Mutating a minibinder against a bacterial GatB/YqeY domain-containing protein

The target is a bacterial GatB/YqeY domain-containing protein.

Target sequence, possibly one domain of the full protein: MARGSQIEADLKAALKRRDDLTVSCLRMARAALAGKAKDLRRPLEEQEEIQVLKGLAKQRKEAAEQFQAGGRPELAQRELSELAIIEGYLPAQMGQAELESVLDQVFAELRPQGPKDMGNVMKAVMARLAGAADGKLVNQLVRQRMQAS

Starting binder sequence: MLTLREKLKILFKKSNKVIKKHPKHKASKKFKKKVKKWEKKLNSLDDDVDEDELFLFYRNALRKFYIFKNVLLK

Predicted complex (target, then binder):
């Protein structure tokens, strides 16, 4: 609901300023959200809106990769521009690569020596993440790094 | 000005022509199944289907058509 309402407002604004790329992208997002609500026969919850929008973002990421690999950077650029618009409606999420970078920084600073340092490492990592990552996933990755060192 | 339904039908005709030019290519065999599925979907949609639903359908099909052509021509 909240994201659908913001998308509708932004679509109306994009129409007034004749921003064709944004109009096309937001029409597709509105249609995808409406289609999901129709399938469920009820309004979407916030997490369901997020999942629909994540699916649209994934499509653009995959298309951009394929166009770049096929030597069509102009088509890839269009997909990345649409991706940026869609990502503006998603909560900030830390990918595994970004999470691993944070872990590298913490391990370089604390230089943990073994399992007794696990608590200190987790405390430092979670403080840097400010809730942007799943604690279960973080714990798993920290354990893996402790074993590999 | 062409309707979204007309644009989809034209896209399916173009897709089938490209498939026929490369009939043994692995990508053509996969895309042929996809185009058949899209033709059935378009035929099953009511005349009063929402314009945004058709727009989403058309844009998604067009994206996959360009990806298909890109795979054939690299």
């Amino acid at each position: 609901m909240a994201r659908g309402s913001q998308i509708e407002a932004d679509l109306k604004a994009a129409l007034k300023r004749r921003d064709d790329l944004t109009v096309s992208c937001l029409r597709m997002a509105r249609a995808a959200l409406a289609g999901k609500a129709k399938d469920l026969r009820r309004p979407l919850e916030e997490q369901e809106e997020i999942q629909v929008l994540k699916g649209l973002a994934k499509q653009r990421k995959e298309a951009a990769e394929q166009f770049q690999a096929g030597g069509r950077p102009e088509l890839a650029q269009r997909e990345l521009s649409e991706l940026a618009i869609i990502e503006g409606y998603l909560p900030a999420q830390m990918g595994q690569a970004e999470l691993e970078s944070v872990l590298d920084q913490v391990f370089a600073e604390l230089r943990p020596q073994g399992p007794k340092d696990m608590g200190n490492v987790m405390k430092a990592v979670m403080a840097r993440l400010a809730g942007a990552a799943d604690g279960k996933l973080v714990n798993q990755l920290v354990r893996q790094r402790m074993q590999a060192s | 000005m062409l309707t979204l339904r007309e644009k989809l039908k034209i896209l399916f005709k173009k897709s089938n022509k490209v498939i026929k030019k490369h009939p043994k290519h692995k990508a053509s065999k996969k895309f042929k199944k996809k185009v058949k599925k899209w033709e059935k979907k378009l035929n099953s949609l009511d005349d009063d289907v929402d314009e945004d639903e058709l727009f989403l359908f058309y844009r998604n099909a067009l994206r996959k058509f360009y990806i298909f052509k890109n795979v054939l021509l690299k």

Every structure here, and every gain, loss or tie in binding, is computed rather than measured.

The first step is R63K. Swapped into the starting design, our initial running best, it is predicted to impair binding severely. R63, on the binder's third helix, forms salt bridges with target E79 and E82 and packs against target A63 and E79, despite the like charge of target R60 nearby. With lysine, the binder cannot be placed reliably on the target. Lysine keeps the positive charge, so the site may need arginine's longer reach and broad guanidinium group, which can engage neighboring carboxylates together. R63 stays.

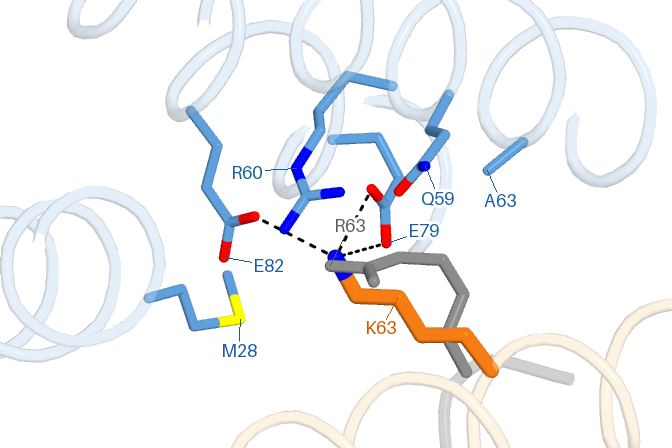
Binder R63K beside target R60, A63, E79 and E82, with the old side chain gray, the new one orange and target residues blue. Dashes in these pictures mark polar contacts in a single prediction; the description keeps to bonds found in a majority of the models.

Next comes R59M, a turn earlier on the same helix. In terms of predicted binding, it is an improvement over the running best. The arginine rests against target M28 but also lies near the positive target R78. Methionine keeps the M28 contact without the charge, so relief from repulsion is the likely benefit. R59M is carried forward.

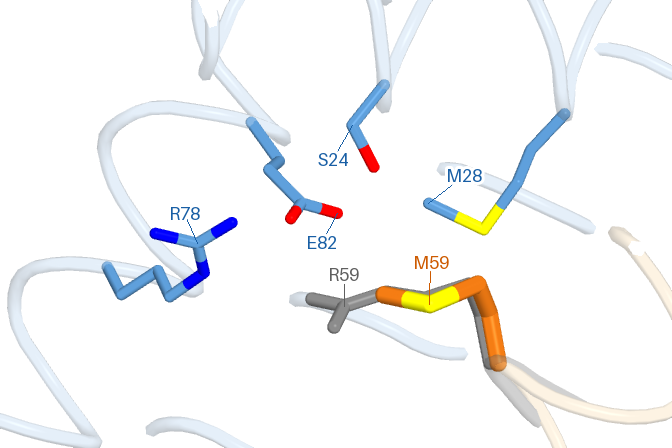
Binder R59M with target S24, M28, R78 and E82.

With F55L, binding is expected to fall far below that of the running best. The binder's F55 ring, also on the third helix, lies across target S24, R27 and M28, while leucine reaches only M28. Elsewhere, binder L56, R63 and I67 each lose some packing, and new contacts, including hydrogen bonds to target Q66 and R72, do not compensate. The broad ring may help seat the whole helix, and it is retained.

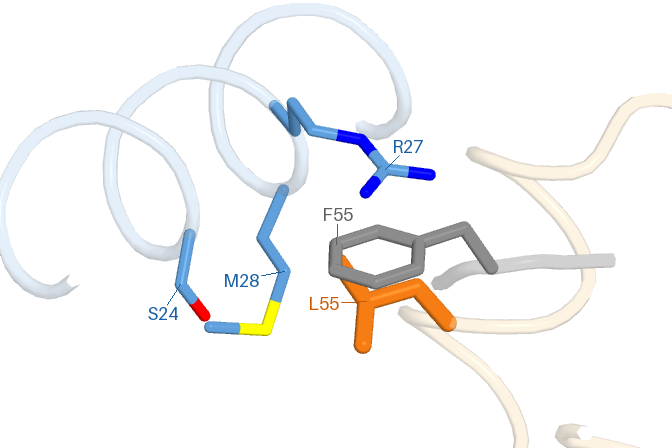
Binder F55L with target S24, R27 and M28.

Our calculations indicate that Y66L+K74Q favors complex formation. Leucine at binder position 66 packs against target F67, as tyrosine does. In the binder's terminal loop, K74 has no lasting partner, whereas the uncharged Q74 settles against target G70. That added contact could explain the gain, but the mutations arrive together and neither can be credited alone. Both join the running best.

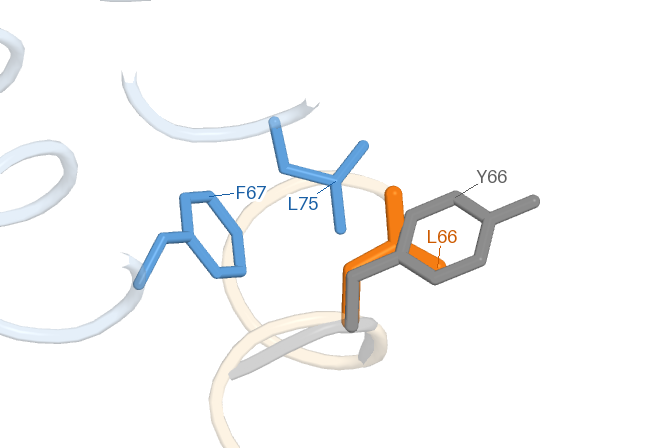
Binder Y66L with target F67 and L75.

Introduced into the running best, E51D leaves predicted binding essentially unchanged. The binder's glutamate, on the third helix, only grazes target R27, while the shorter aspartate forms a salt bridge with it. Binder D52 already pairs with that arginine, which may be why the addition is worth little. The mutation is not kept.

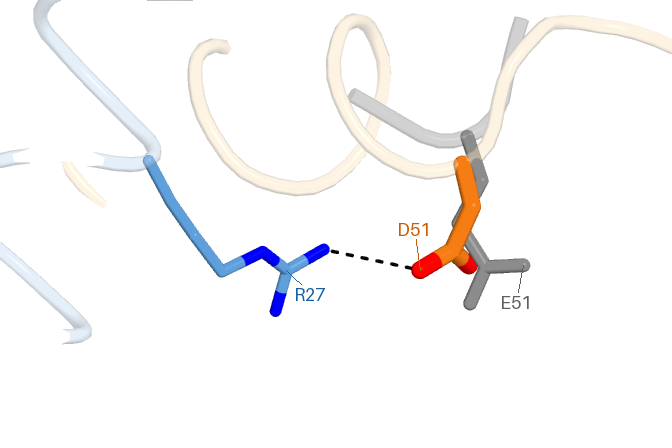
Binder E51D with target R27.

For modelled binding, E53P+R63M is a large step backward. Binder E53 loses its salt bridge to target K38, and the proline merely brushes target A31. Binder M63 still touches target A63 but cannot pair with E79 and E82, and binder N70 and Q74 lose packing too. The lost charge pairs are a plausible cause, and proline may also disturb the helix, though these effects cannot be separated. Neither mutation is adopted.

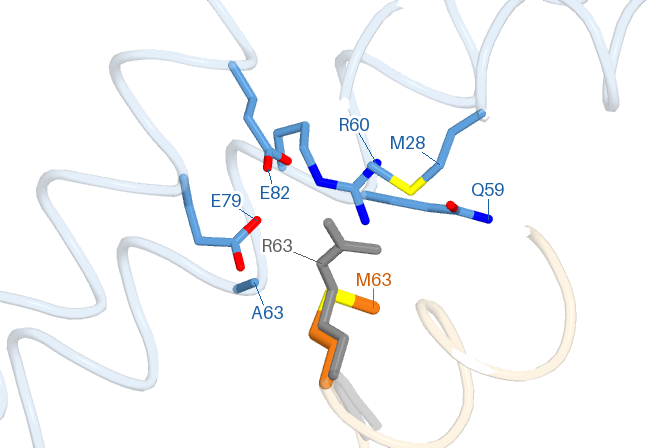
Binder R63M with target R60, A63, E79 and E82.

With L4Y, on the binder's first helix, binding is expected to stay about level with the running best. Leucine and tyrosine alike make only glancing contact with target R27, suggesting that this position is too peripheral for a larger ring to help. L4 remains.

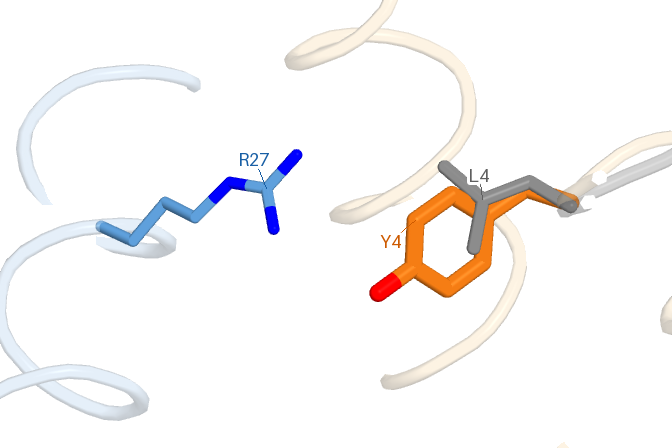
Binder L4Y with target R27.

The calculations indicate that L4Y+L45M is roughly neutral toward complex formation. Binder Y4 again just skims target R27, and binder position 45, in a loop, has no persistent target contact with either side chain. Binder N70 loses its packing against target F67 at no evident net cost. The running best is unchanged.

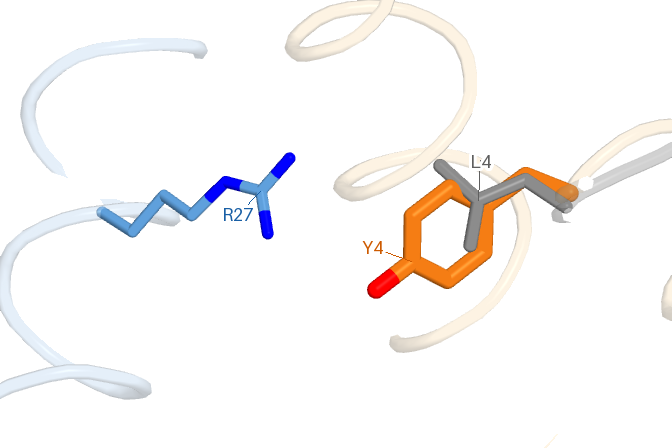
Binder L4Y, from the L4Y+L45M variant, with target R27.

Placed in the running best, D52V is predicted to weaken binding sharply. D52, on the binder's third helix, makes salt bridges with target R27 and R30. Valine has no charge to offer these arginines, and its branched side chain is also a poor fit for helices. The variant yields no trustworthy bound arrangement, so its contacts cannot be read, but the result suggests that the aspartate is an anchor. D52 stays.

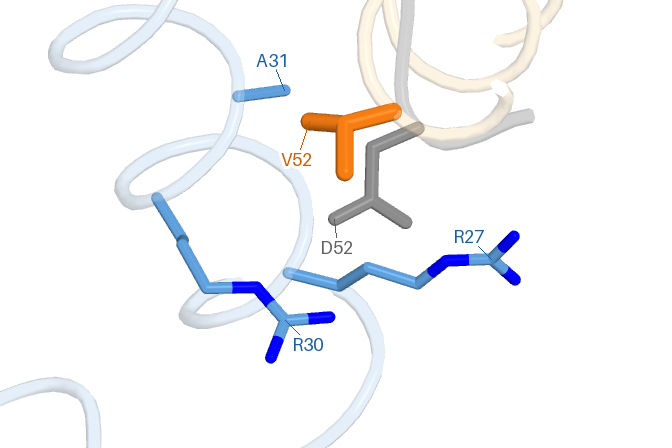
Binder D52V, overlaid on the earlier design's pose, with target R27, R30 and A31.

In predicted binding, V71L is neither a clear gain nor a clear loss. Near the end of the binder's third helix, valine makes only marginal contact with target Q66, and the longer leucine does no more. V71 is left in place.

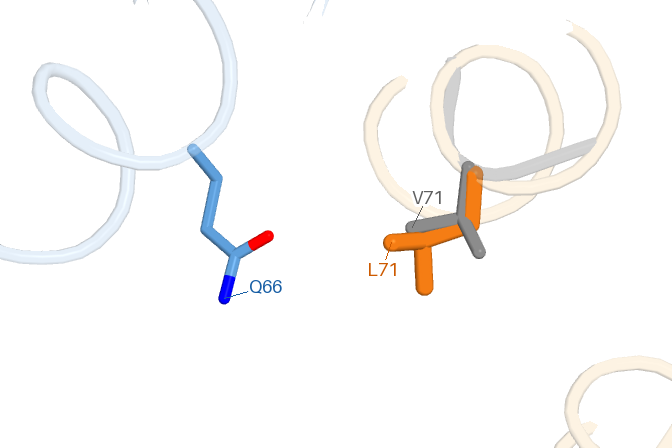
Binder V71L with target Q66.

With F55Y+R63K, binding is expected to drop steeply. Binder Y55 preserves the ring's packing and adds a hydrogen bond to target S24. Binder K63 pairs with target E79 but misses E82, while binder N70 loses its hydrogen bond to the target Q66 backbone and its contact with target G70. Since R63K alone fares badly in the starting design, lysine is the likelier culprit, and tyrosine's own effect remains unknown. The pair is discarded.

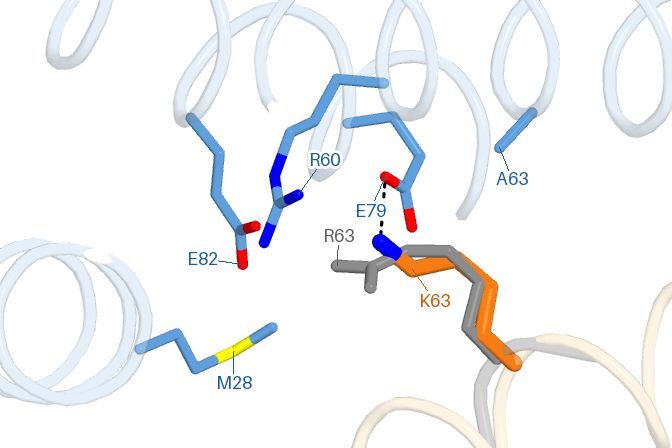
Binder R63K, from the F55Y+R63K variant, with target R60, A63, E79 and E82.

By our calculations, N60K+Q74K strongly disfavors complex formation. Binder N60, on the third helix, lightly touches target Q59, and binder Q74 rests on target G70. Neither lysine holds a contact. This fits a useful role for Q74, although added positive charge near a target surface rich in arginines could also matter. Such modest contact changes do not fully explain so large a loss. The running best stands.

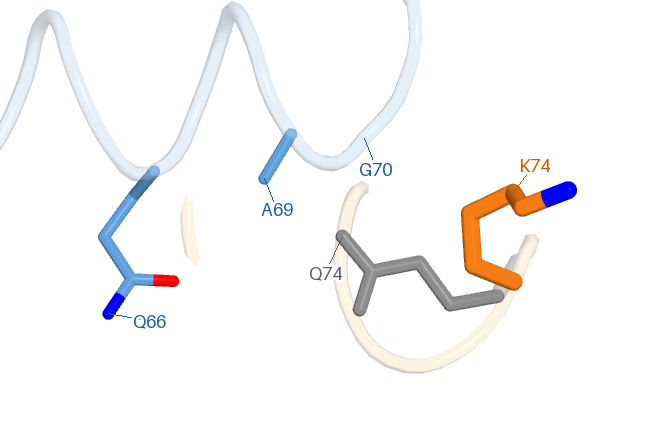
Binder Q74K with target Q66, A69 and G70.

Swapped into the running best, L56K greatly impairs computed binding. The binder's L56, on the third helix, covers a nonpolar patch made of target M28, A31 and A32. Lysine keeps M28 and A31 but loses A32. The salt bridge from binder E53 to target K38 also disappears, as does the packing of binder R63 against target A63. A charged group is probably costly on a patch that cannot replace its surrounding water. L56 is retained.

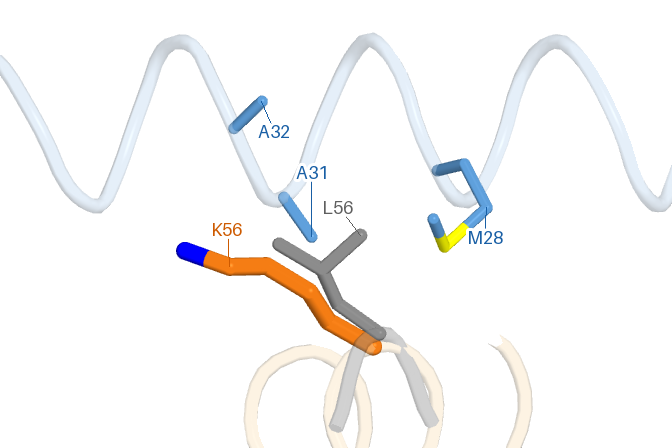
Binder L56K with target M28, A31 and A32.

In terms of predicted binding, R63Y is a major setback. No dependable bound structure emerges for the variant, leaving no new contacts to inspect. Tyrosine is large and can hydrogen bond, but presumably cannot replace the binder arginine's charge pairing with target E79 and E82. It is not taken up.

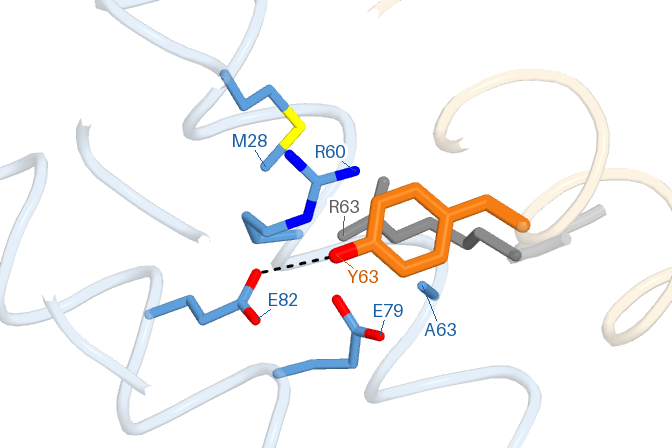
Binder R63Y with target R60, A63, E79 and E82.

With R63L, binding is expected to decrease relative to the running best. The binder's leucine packs against target A63 and F67 but gives up the salt bridges to E79 and E82. The new F67 contact may explain why the loss is milder than in the other variants at this position. Arginine still keeps its place.

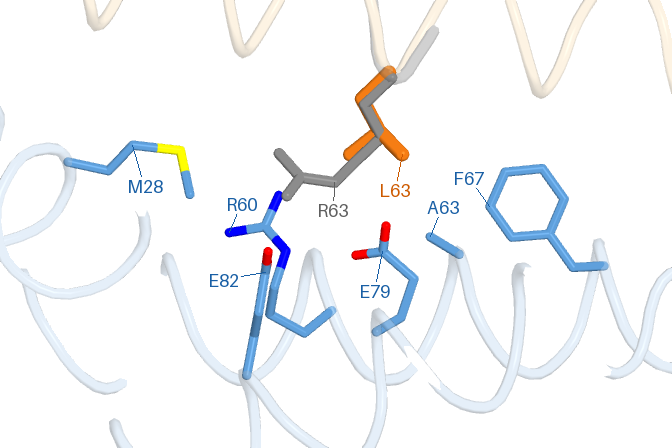
Binder R63L with target A63, F67, E79 and E82.

The calculations indicate that F55H disfavors complex formation. The binder's histidine hydrogen bonds to the backbone and side chain of target S24 and still packs against S24 and R27, but it loses M28. Binder E53 also parts from target K38. The penalty is smaller than for leucine, suggesting that a flat ring does part of the job, while added hydrogen bonds do not repay the missing nonpolar contact. F55 stays.

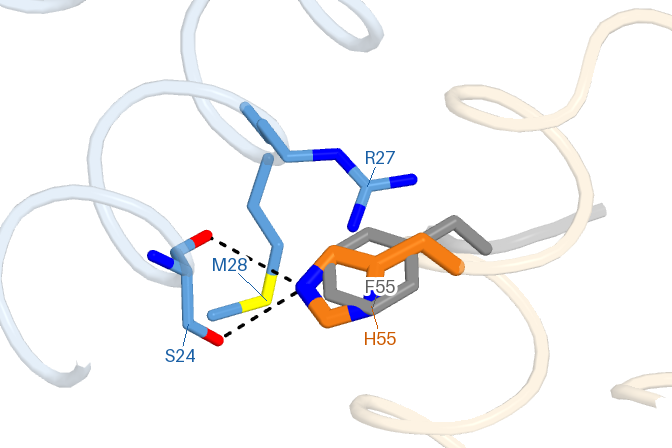
Binder F55H with target S24, R27 and M28.

Built into the running best, M59L+N70M is predicted to impair binding heavily. Binder L59 only grazes target S24 and M28, where methionine packs against M28, and binder F55 loses M28 as well. Binder N70 contacts target F67 and G70 and hydrogen bonds to the Q66 backbone. M70 trades that bond for extra packing against target Q66 and R72, while binder Q74 comes away from target G70. Either poorer coverage of M28 or excess bulk at position 70 could be responsible. Both mutations are dropped.

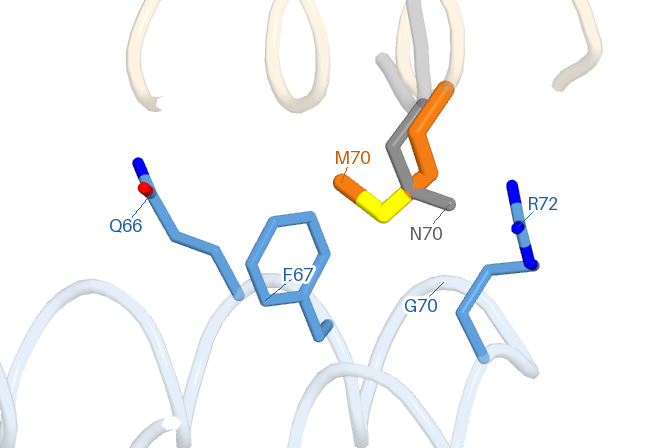
Binder N70M with target Q66, F67, G70 and R72.

For modelled binding, M59Q is about even with the running best. The binder's glutamine lies against target M28 much as methionine does. Both are flexible, uncharged and similar in length, which supports the idea that R59M helps by removing a charge more than by adding a nonpolar group. M59 is kept.

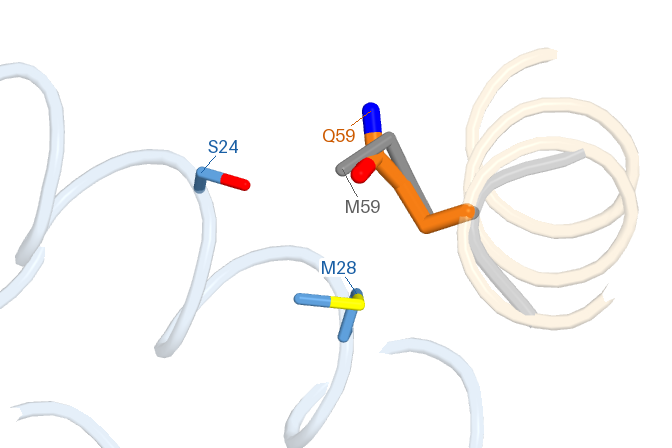
Binder M59Q with target S24 and M28.

With N70V, binding is expected to increase over the running best. Valine, late in the binder's third helix, gives up the hydrogen bond to the target Q66 backbone but keeps the packing against target F67 and G70. A compact nonpolar side chain probably suits this surface, where asparagine's hydrogen bond may not repay the cost of shedding water. N70V is carried forward.

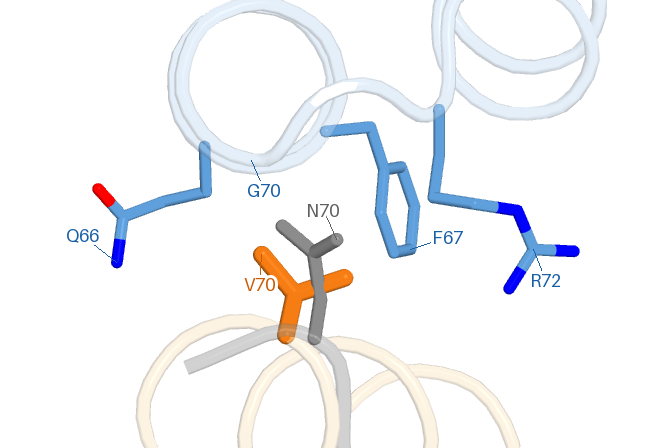
Binder N70V with target Q66, F67, G70 and R72.

The best design overall carries R59M+Y66L+N70V+K74Q. It is predicted to bind far better than the starting design, and its interface is modelled with confidence.

Its sequence is: MLTLREKLKILFKKSNKVIKKHPKHKASKKFKKKVKKWEKKLNSLDDDVDEDELFLFYMNALRKFLIFKVVLLQ

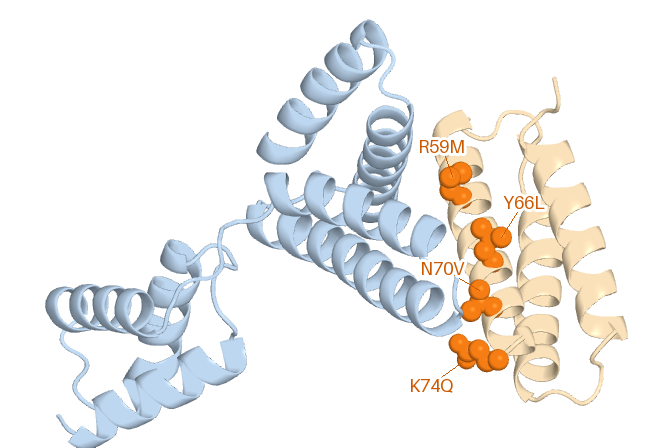
The whole final complex, with the target pale blue, the binder pale orange and the side chains that differ from the start shown as orange spheres.

For this target, the predictions favor a binder whose third helix combines charged anchors with nonpolar packing. The anchors are an aspartate at binder position 52, facing target R27 and R30, and an arginine at 63, facing target E79 and E82. Between them, the favored binder residues are phenylalanine at 55, across target S24, R27 and M28, leucine at 56, on target M28, A31 and A32, and an uncharged, flexible methionine or glutamine at 59. Binder N60 hydrogen bonds to target Q59 in the final model.

Farther along, binder L66, I67 and V70 gather around target F67, with compact valine preferred to asparagine at 70. Leucine at 66 and glutamine at 74 are supported only as a pair, and I67 is never varied. The substitutions tried at binder positions 4, 45, 51 and 71 make little predicted difference.

The predictions argue against removing the binder's charge at 52, replacing its arginine at 63 even with lysine, shrinking the side chain at 55, or placing positive charge at 56 or 59. Lysines at 60 and 74 together are also disfavored, as is leucine at 59 combined with methionine at 70. An extra hydrogen bond or salt bridge does not reliably improve predicted binding here, so weigh each new contact against what it displaces.